The target is a bacterial histidinol-phosphate aminotransferase: MRQPFTVNTLAQAAAAVAIDLQDEVERRVERTAVERKHVVGELRARGLRVADSQANFCWVELGGRDDRTICDELARRGVIVRAGSALGGPGHLRVTFGTRAENDRFLAALDAALAAGGGDRADRPVSRNR

The starting binder is a nanobody, numbered sequentially like the target: QVQLVETGGGLVQAGGSLRLSCAASGRPIKDYSMAWFRQAPGTEREFVALIYFGGYTKYADSVKGRFVISRDNDKNMAYLQMNSLKSEDTAIYYCGAARYFGPNIEEIKKRVDYWGQGTQVTVSS

Co-folded model of the target and the binder:
């Protein structure tokens, strides 16, 4: 006849479940850290100032460019970020890290916006006279 | 409307050091990325070093470990410290400025918005 489990056996089973949940949390943290490192590294390789972050987002300084204009240009390219002006940080974007594919689409759209001179304030002529 | 003036060129013996300066006027350079290029006679202007407005730097392979680019936004200056100079470093050195260089070294020259007039560096044996 099999002996019933003791109270220590039930506590060990609960601890094993808690360890499994901790492992899942650790994997999610690691995936976020991988994508954070990738996006922050690629932004800095483009010469953008990025504040250090341990969160699932970062702040990106746009080098004197208007954040609302850049945000609108990214939205037209199907990329949603938060304009810093809405959050008390003009001239910055708040970027939440997504999947690798989403992050790479963000980086490509940002390149296109910045290369086209988007958000530049002082030297853009107004081309309305056609 | 940024004007760039390079100084600090001259004659130096191989193994020596020289510091180039790039004085900017017309606008604060804090929002600009700055680059150095060089051109020897009969060659195309080639990339040397870049410092982004955010402080990140890039170097041509031929100068890595010998040259250091820096900036002083308060003085509106960029610098190129050149150490362990070789005769192949002989060239006219040009300062450039741009709002966006991007990540690719191959695109930097075409994205320069403003050029200086250059300063001669001659490295003798």
């Amino acid at each position: 006849m099999r002996q019933p489990f003791t109270v220590n056996t039930l506590a060990q089973a609960a601890a094993a479940v808690a360890i499994d949940l901790q492992d899942e949390v650790e994997r999610r943290v690691e995936r976020t850290a991988v994508e954070r490192k990738h996006v922050v590294g690629e932004l800095r390789a483009r010469g953008l100032r990025v504040a250090d972050s341990q969160a699932n987002f970062c702040w990106v300084e746009l080098g004197g460019r208007d954040d609302r204009t850049i945000c609108d240009e990214l939205a037209r390219r199907g990329v949603i970020v938060r304009a810093g002006s809405a959050l008390g940080g003009p001239g910055h974007l708040r970027v939440t890290f997504g999947t690798r594919a989403e992050n790479d689409r963000f980086l490509a759209a940002l390149d296109a916006a910045l290369a086209a001179g988007g958000g530049d304030r002082a030297d853009r002529p107004v081309s309305r006279n056609r | 409307q940024v004007q760039l003036v390079e100084t600090g060129g001259g004659l130096v013996q191989a193994g020596g050091s020289l510091r180039l300066s790039c004085a900017a006027s017309g606008r604060p350079i804090k929002d600009y990325s700055m680059a150095w290029f060089r051109q020897a006679p009969g060659t195309e202007r080639e990339f040397v070093a870049l410092i982004y407005f955010g402080g990140y730097t890039k170097y041509a392979d031929s100068v890595k470990g010998r040259f250091v680019i820096s900036r002083d936004n308060d003085k509106n200056m960029a610098y190129l410290q050149m150490n362990s100079l070789k005769s192949e470093d002989t060239a006219i050195y040009y300062c450039g400025a741009a709002r966006y260089f991007g990540p690719n070294i191959e695109e930097i020259k075409k994205r320069v918005d403003y050029w200086g007039q250059g300063t001669q560096v001659t490295v003798s044996s």

All structures and binding effects here come from computational prediction, not laboratory measurement.

## Trial 1

Binder Tyr52, in CDR2, packs against target Arg46 and Gly47. Which is predicted to bind more tightly, Tyr52Asp or the reference, initially the starting design?

Result: The reference, by far. The variant has no reliable pose, perhaps because aspartate cannot replace the ring's packing.

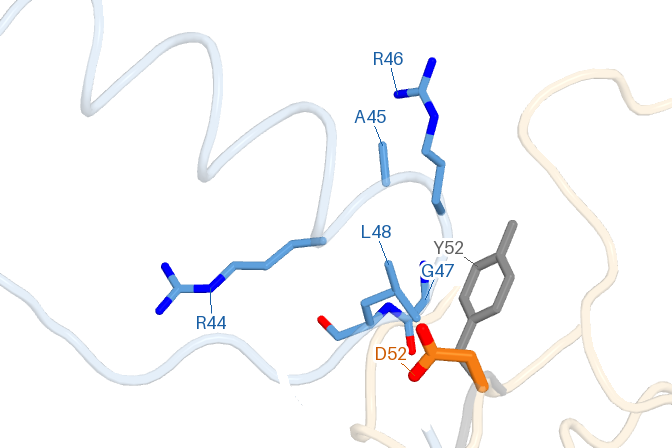
Tyr52Asp overlaid on the earlier pose near target Arg46 and Gly47, with old side chain gray, new orange and target blue. Each close-up shows one of several predicted models, with close polar atoms joined by dashes; only those that persist from model to model count as bonds in the text.

## Trial 2

Binder Tyr32, in CDR1, grazes target Asp123, while Tyr52 rests on target Arg46 and Gly47. Does Tyr32Leu+Tyr52Glu push predicted affinity up or down?

Result: Neither, it seems. Both positions lose steady contact, but the binder shifts and its Phe53 reaches target Arg65 and Leu114, possibly compensating. The reference stays.

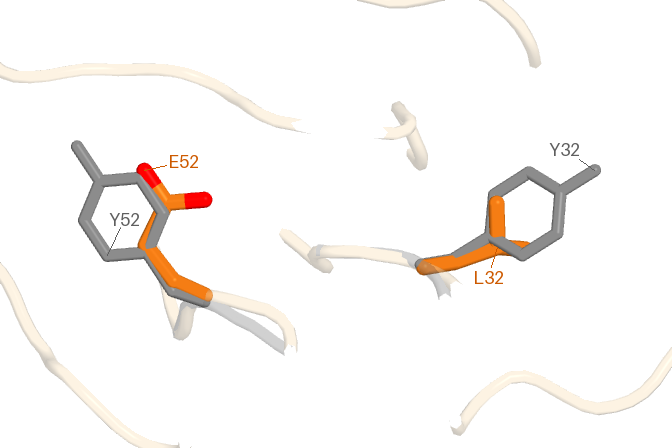
Tyr32Leu+Tyr52Glu, with the old binder overlaid on the new pose and no target residue near enough to draw.

## Trial 3

Binder Arg27, in CDR1, forms a salt bridge with target Asp123. Is Arg27Trp a help, a hindrance or neither for predicted binding?

Result: A help, and it becomes the reference. The pose shifts, and binder Trp27 and Val2 both pack on target Pro125. Covering that nonpolar ring probably outweighs the lost charge pair.

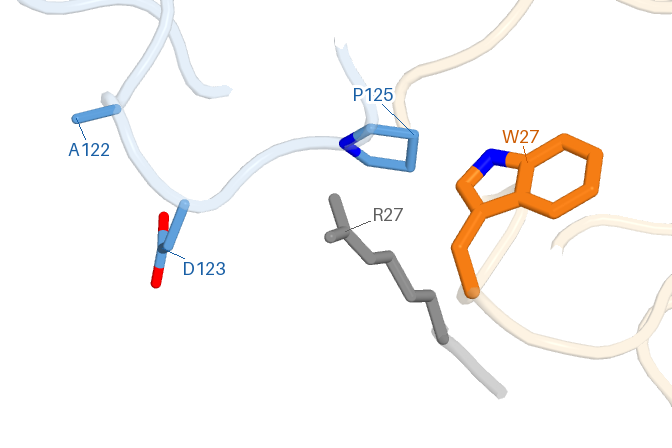
Arg27Trp beside target Asp123 and Pro125.

## Trial 4

Binder Asp31 touches target Gly63 and pairs with Arg124; binder Phe53 packs on target Gly47, Leu48 and Gly63. Should Asp31Asn+Phe53Trp be expected to bind worse than the reference?

Result: No, better, and both mutations are kept. Asn31 retains target Gly63, while Trp53 spans target Leu48, Arg49, Glu61, Leu62 and Gly63. The broader ring plausibly helps, though neither mutation is isolated.

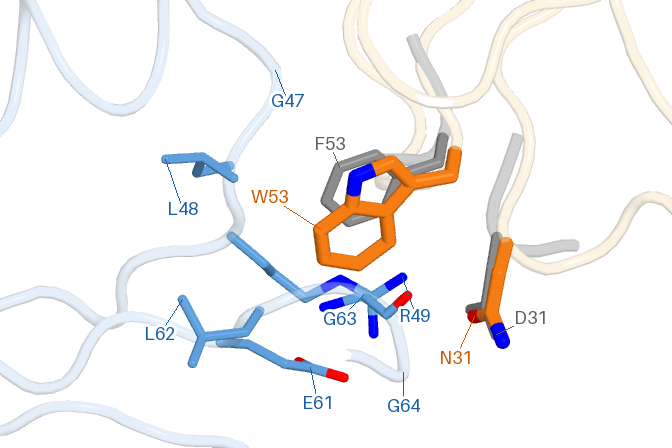
Asp31Asn+Phe53Trp among target Leu48, Arg49, Glu61 and Gly63.

## Trial 5

Binder Trp53 covers that patch, and Tyr114, in CDR3, packs and hydrogen-bonds with target Pro125 and Ser127. Does Trp53Ser+Tyr114Ser sacrifice predicted binding strength?

Result: Yes, heavily. The pose shifts, Ser53 only brushes target Gly47, and Ser114 has no stable contact. Serine seems too small to maintain the packing. The reference stays.

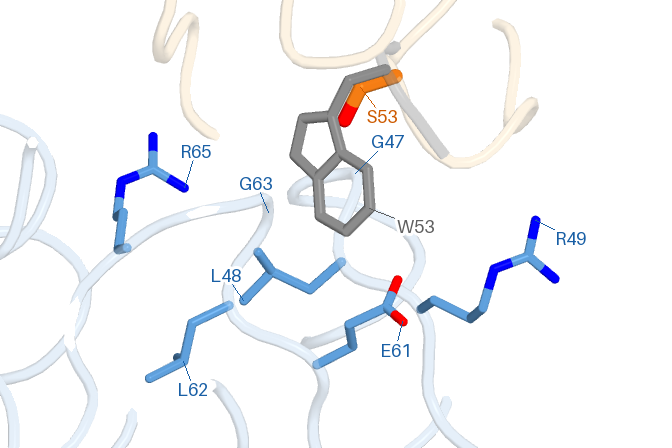
Trp53Ser near target Gly47, Leu48 and Gly63.

## Trial 6

Binder Tyr52 now hydrogen-bonds to the target's Ala45 backbone besides packing on Arg46 and Gly47. Which should bind more tightly in the model, Tyr52Asp or the reference?

Result: The reference, by a wide margin. Asp52 keeps only target Gly47, suggesting that the lost packing and hydrogen bond matter in this pose.

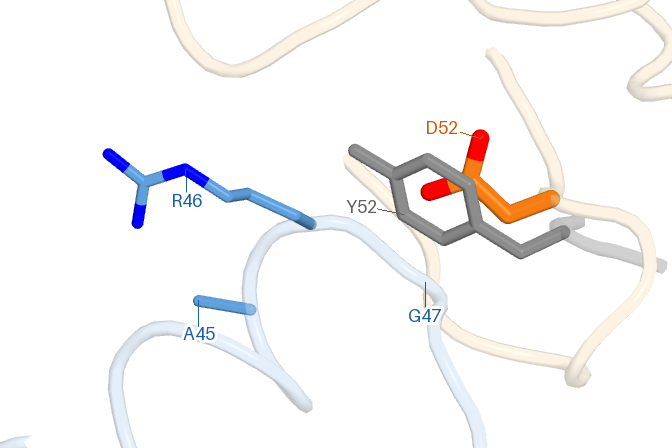
Tyr52Asp beside target Ala45, Arg46 and Gly47.

## Trial 7

Binder Tyr114 lies against target Pro125 and Ser127, bonding to their backbone. Does Tyr114Leu raise or lower predicted affinity?

Result: Neither, apparently. Leu114 merely grazes target Arg128, but binder Tyr32 gains backbone hydrogen bonds with target Asp123 and Arg124, perhaps offsetting the loss. Tyr114 is retained.

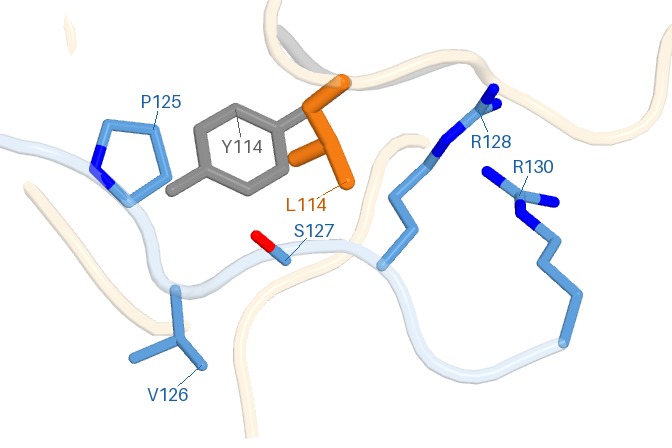
Tyr114Leu near target Pro125, Ser127 and Arg128.

## Trial 8

In the binder's CDR3, Gly102 lightly touches target Ala45 and Arg46, and Arg111 brushes target Ala115. What is the predicted verdict on Gly102Ser+Arg111Ile: help, hindrance or neither?

Result: A major hindrance, so the reference stays. No dependable pose emerges. Such slight contacts do not explain this; the loop's shape may be disturbed.

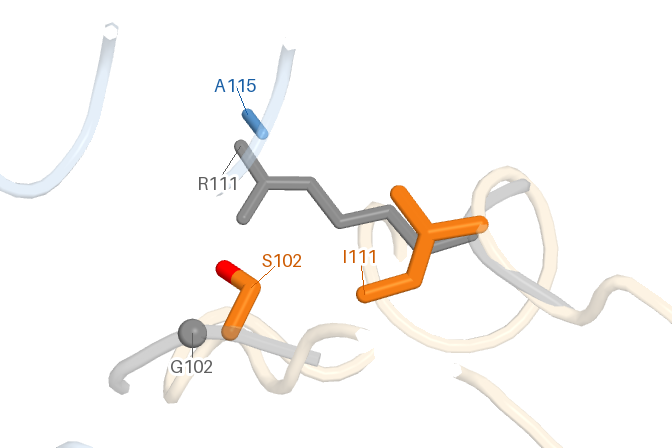
Gly102Ser+Arg111Ile overlaid on the earlier pose, with target Ala115.

## Trial 9

Binder Trp53 spans the target's Leu48 and Gly63 patch, and Tyr56, also in CDR2, packs on target Arg44 and Gly47. Is Trp53Phe+Tyr56Arg expected to bind worse than the reference?

Result: No, about the same, and it is not adopted. Phe53 keeps target Leu48 and Gly63, and Arg56 keeps target Arg44. That packing may suffice, or the mutations may offset each other.

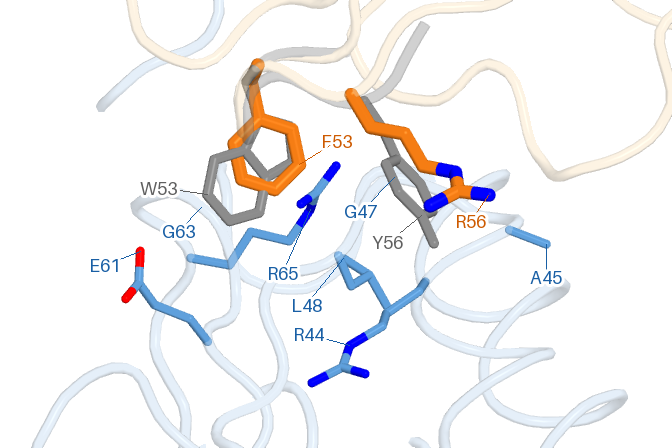
Trp53Phe+Tyr56Arg near target Arg44, Leu48 and Gly63.

## Trial 10

Binder Asn31 touches target Gly63, and Tyr56 contacts target Arg44 and Gly47. Does Asn31Tyr+Tyr56Arg cost predicted binding strength?

Result: No, strength improves, giving a new reference. Tyr31 covers target Gly63 and Gly64, while Arg56 packs on target Arg44. Glycines leave backbone exposed for a flat ring, a plausible benefit, although the credit cannot be divided.

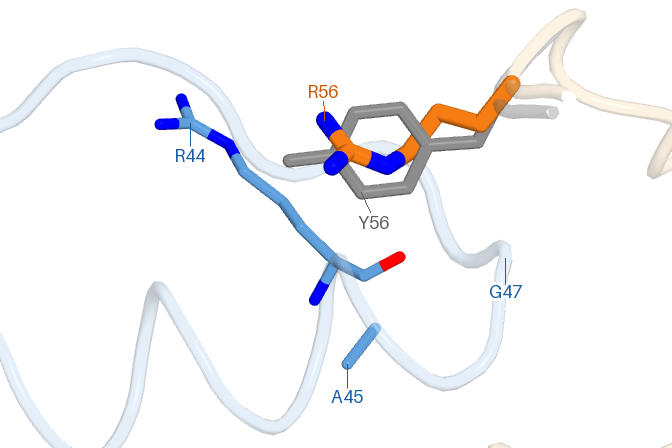
Tyr56Arg beside target Arg44, Ala45 and Gly47.

## Trial 11

Binder Tyr32 skims target Arg124 and Pro125, while Tyr114 runs along the target's tail from Pro125 to Asn129. Which is predicted to bind more tightly, Tyr32Phe+Tyr114Leu or the reference?

Result: Neither; they look equivalent. Leu114 keeps only target Pro125 and hydrogen bonds to the tail disappear, but Phe32 settles against target Arg124 and Pro125, possibly compensating. The reference stays.

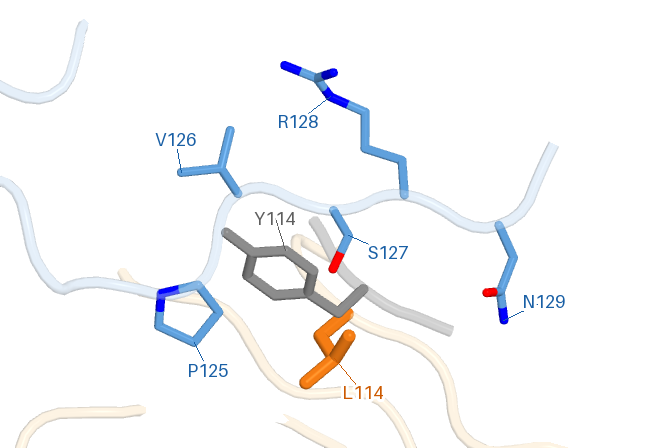
Tyr114Leu along target Pro125 to Asn129.

## Trial 12

Binder Tyr31 covers target Gly63 and Gly64. Binder Arg99, in CDR3, hydrogen-bonds with target Gly63 and Arg65 and forms a salt bridge with Asp120. Does Tyr31Leu+Arg99Leu move predicted affinity up or down?

Result: Sharply down, so the reference stays. Leu31 retains only target Gly64, and Leu99 only its backbone bond to target Arg65. Leucine cannot supply arginine's polar contacts, a likely cost, though the missing ring may contribute.

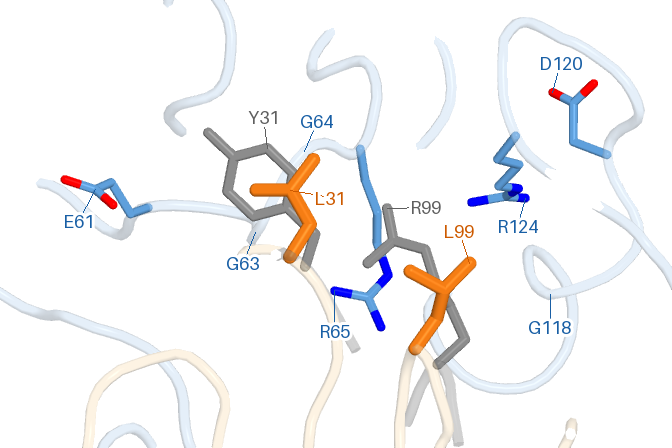
Tyr31Leu+Arg99Leu near target Gly63, Gly64, Arg65 and Asp120.

## Trial 13

Binder Tyr32 lightly contacts target Arg124 and Pro125, and Tyr52 engages target Ala45, Arg46 and Gly47. Does Tyr32Leu+Tyr52Leu help predicted binding, hinder it or do neither?

Result: It hinders greatly and is dropped. Leu32 has no steady contact, and Leu52 keeps only target Gly47. This resembles Tyr52Asp, suggesting that this pose relies on the tyrosine, although trial 2 tolerated its loss with a shift.

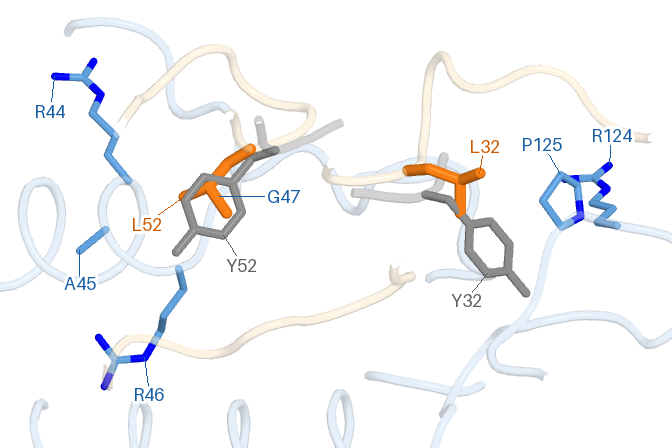
Tyr32Leu+Tyr52Leu near target Arg46, Gly47, Arg124 and Pro125.

## Trial 14

Binder Trp53 packs on target Leu48, Arg49, Glu61 and Gly63. Should Trp53Gln be expected to bind worse than the reference?

Result: Yes, far worse, so Trp53 stays. Gln53 hydrogen-bonds to the target's Gly63 backbone but abandons the other three residues. One polar bond apparently cannot replace broad aromatic packing.

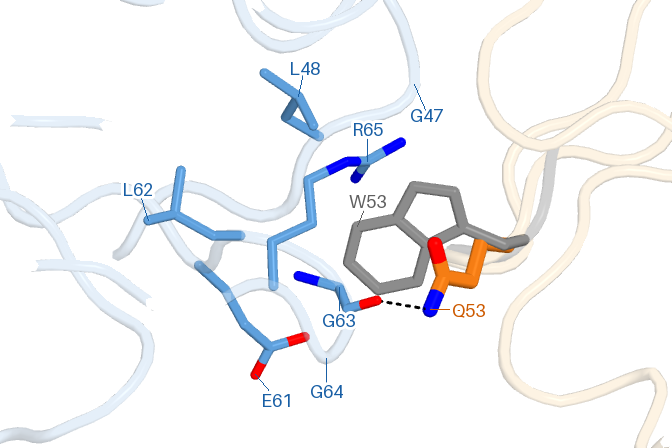
Trp53Gln near target Leu48, Glu61 and Gly63.

## Trial 15

Binder Gly54, in CDR2, brushes target Gly47 and Arg49, while Arg99 links target Gly63, Arg65 and Asp120. Does Gly54Asn+Arg99Lys sacrifice predicted binding strength?

Result: Yes, severely, and the reference stays. No trustworthy pose is found. Lysine keeps the charge but lacks arginine's branched hydrogen-bonding group, which may matter; Asn54 could also be responsible.

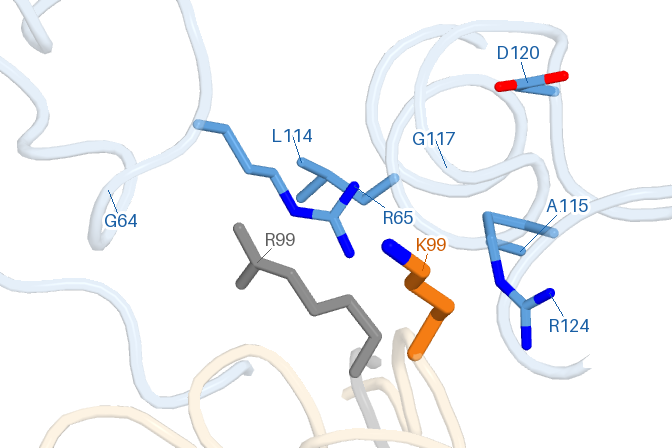
Arg99Lys near target Gly64, Arg65 and Asp120.

## Trial 16

Binder Tyr32 grazes target Arg124 and Pro125, and Trp53 contacts target Leu48, Arg49, Glu61 and Gly63. Which is predicted to hold the target more tightly, Tyr32Phe+Trp53Phe or the reference?

Result: The reference, by far. Phe32 makes no lasting contact, Phe53 keeps only target Leu48 and Gly63, and binder Tyr31 loses target Gly63. Each mutation was tolerated in another pairing, so their effects probably depend on context.

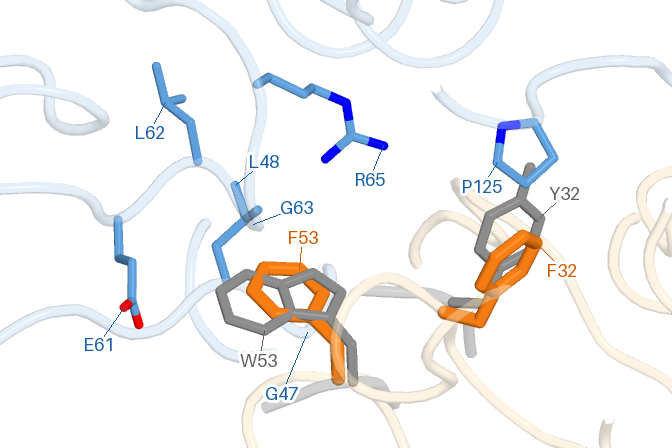
Tyr32Phe+Trp53Phe near target Leu48, Gly63 and Pro125.

## Trial 17

Binder Gly54 makes only glancing contact with target Gly47 and Arg49. Does Gly54Val send predicted affinity up or down?

Result: Neither, it seems, so Gly54 stays. Val54 packs on target Gly47, Leu48 and Arg49, but binder Trp53 loses target Leu48, suggesting an even exchange.

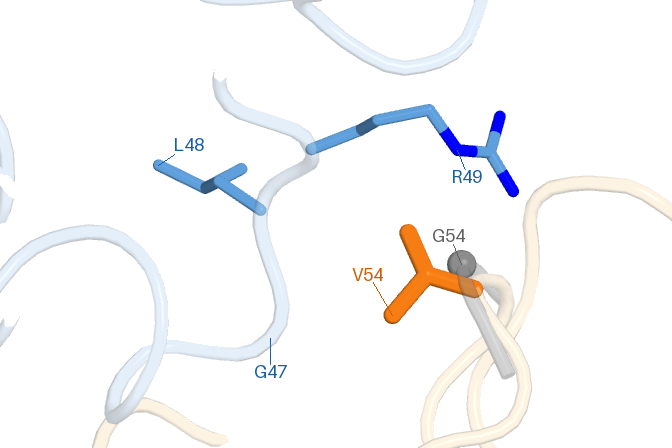
Gly54Val beside target Gly47, Leu48 and Arg49.

## What the predictions favor

The best design, from trial 10, carries Arg27Trp, Asp31Tyr, Phe53Trp and Tyr56Arg and is predicted to bind far better than the start: QVQLVETGGGLVQAGGSLRLSCAASGWPIKYYSMAWFRQAPGTEREFVALIYWGGRTKYADSVKGRFVISRDNDKNMAYLQMNSLKSEDTAIYYCGAARYFGPNIEEIKKRVDYWGQGTQVTVSS

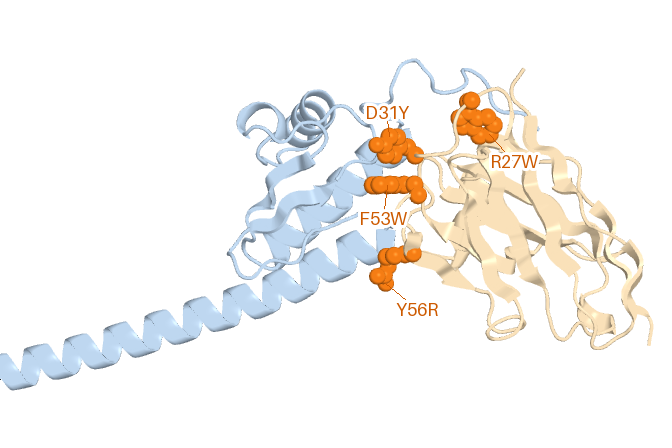
The final complex, target pale blue and binder pale orange, with changed side chains as orange spheres.

The predictions favor broad aromatic side chains on the binder: Trp27 against target Pro125, Tyr31 over target Gly63 and Gly64, Tyr52 along target Ala45 to Gly47, and Trp53 across target Leu48, Arg49, Glu61 and Gly63. They also support keeping binder Arg99 for its bonds to target Gly63 and Asp120, though it is never mutated alone. Binder Tyr100, contacting target Asp111, Leu114 and Ala115, is untested.

There is more latitude at binder positions 54, 56 and 114, which can accommodate valine, arginine and leucine respectively. The predictions argue against aspartate at binder position 52, against smaller polar residues at 53, and against changing Gly102 and Arg111 together despite their slight contacts.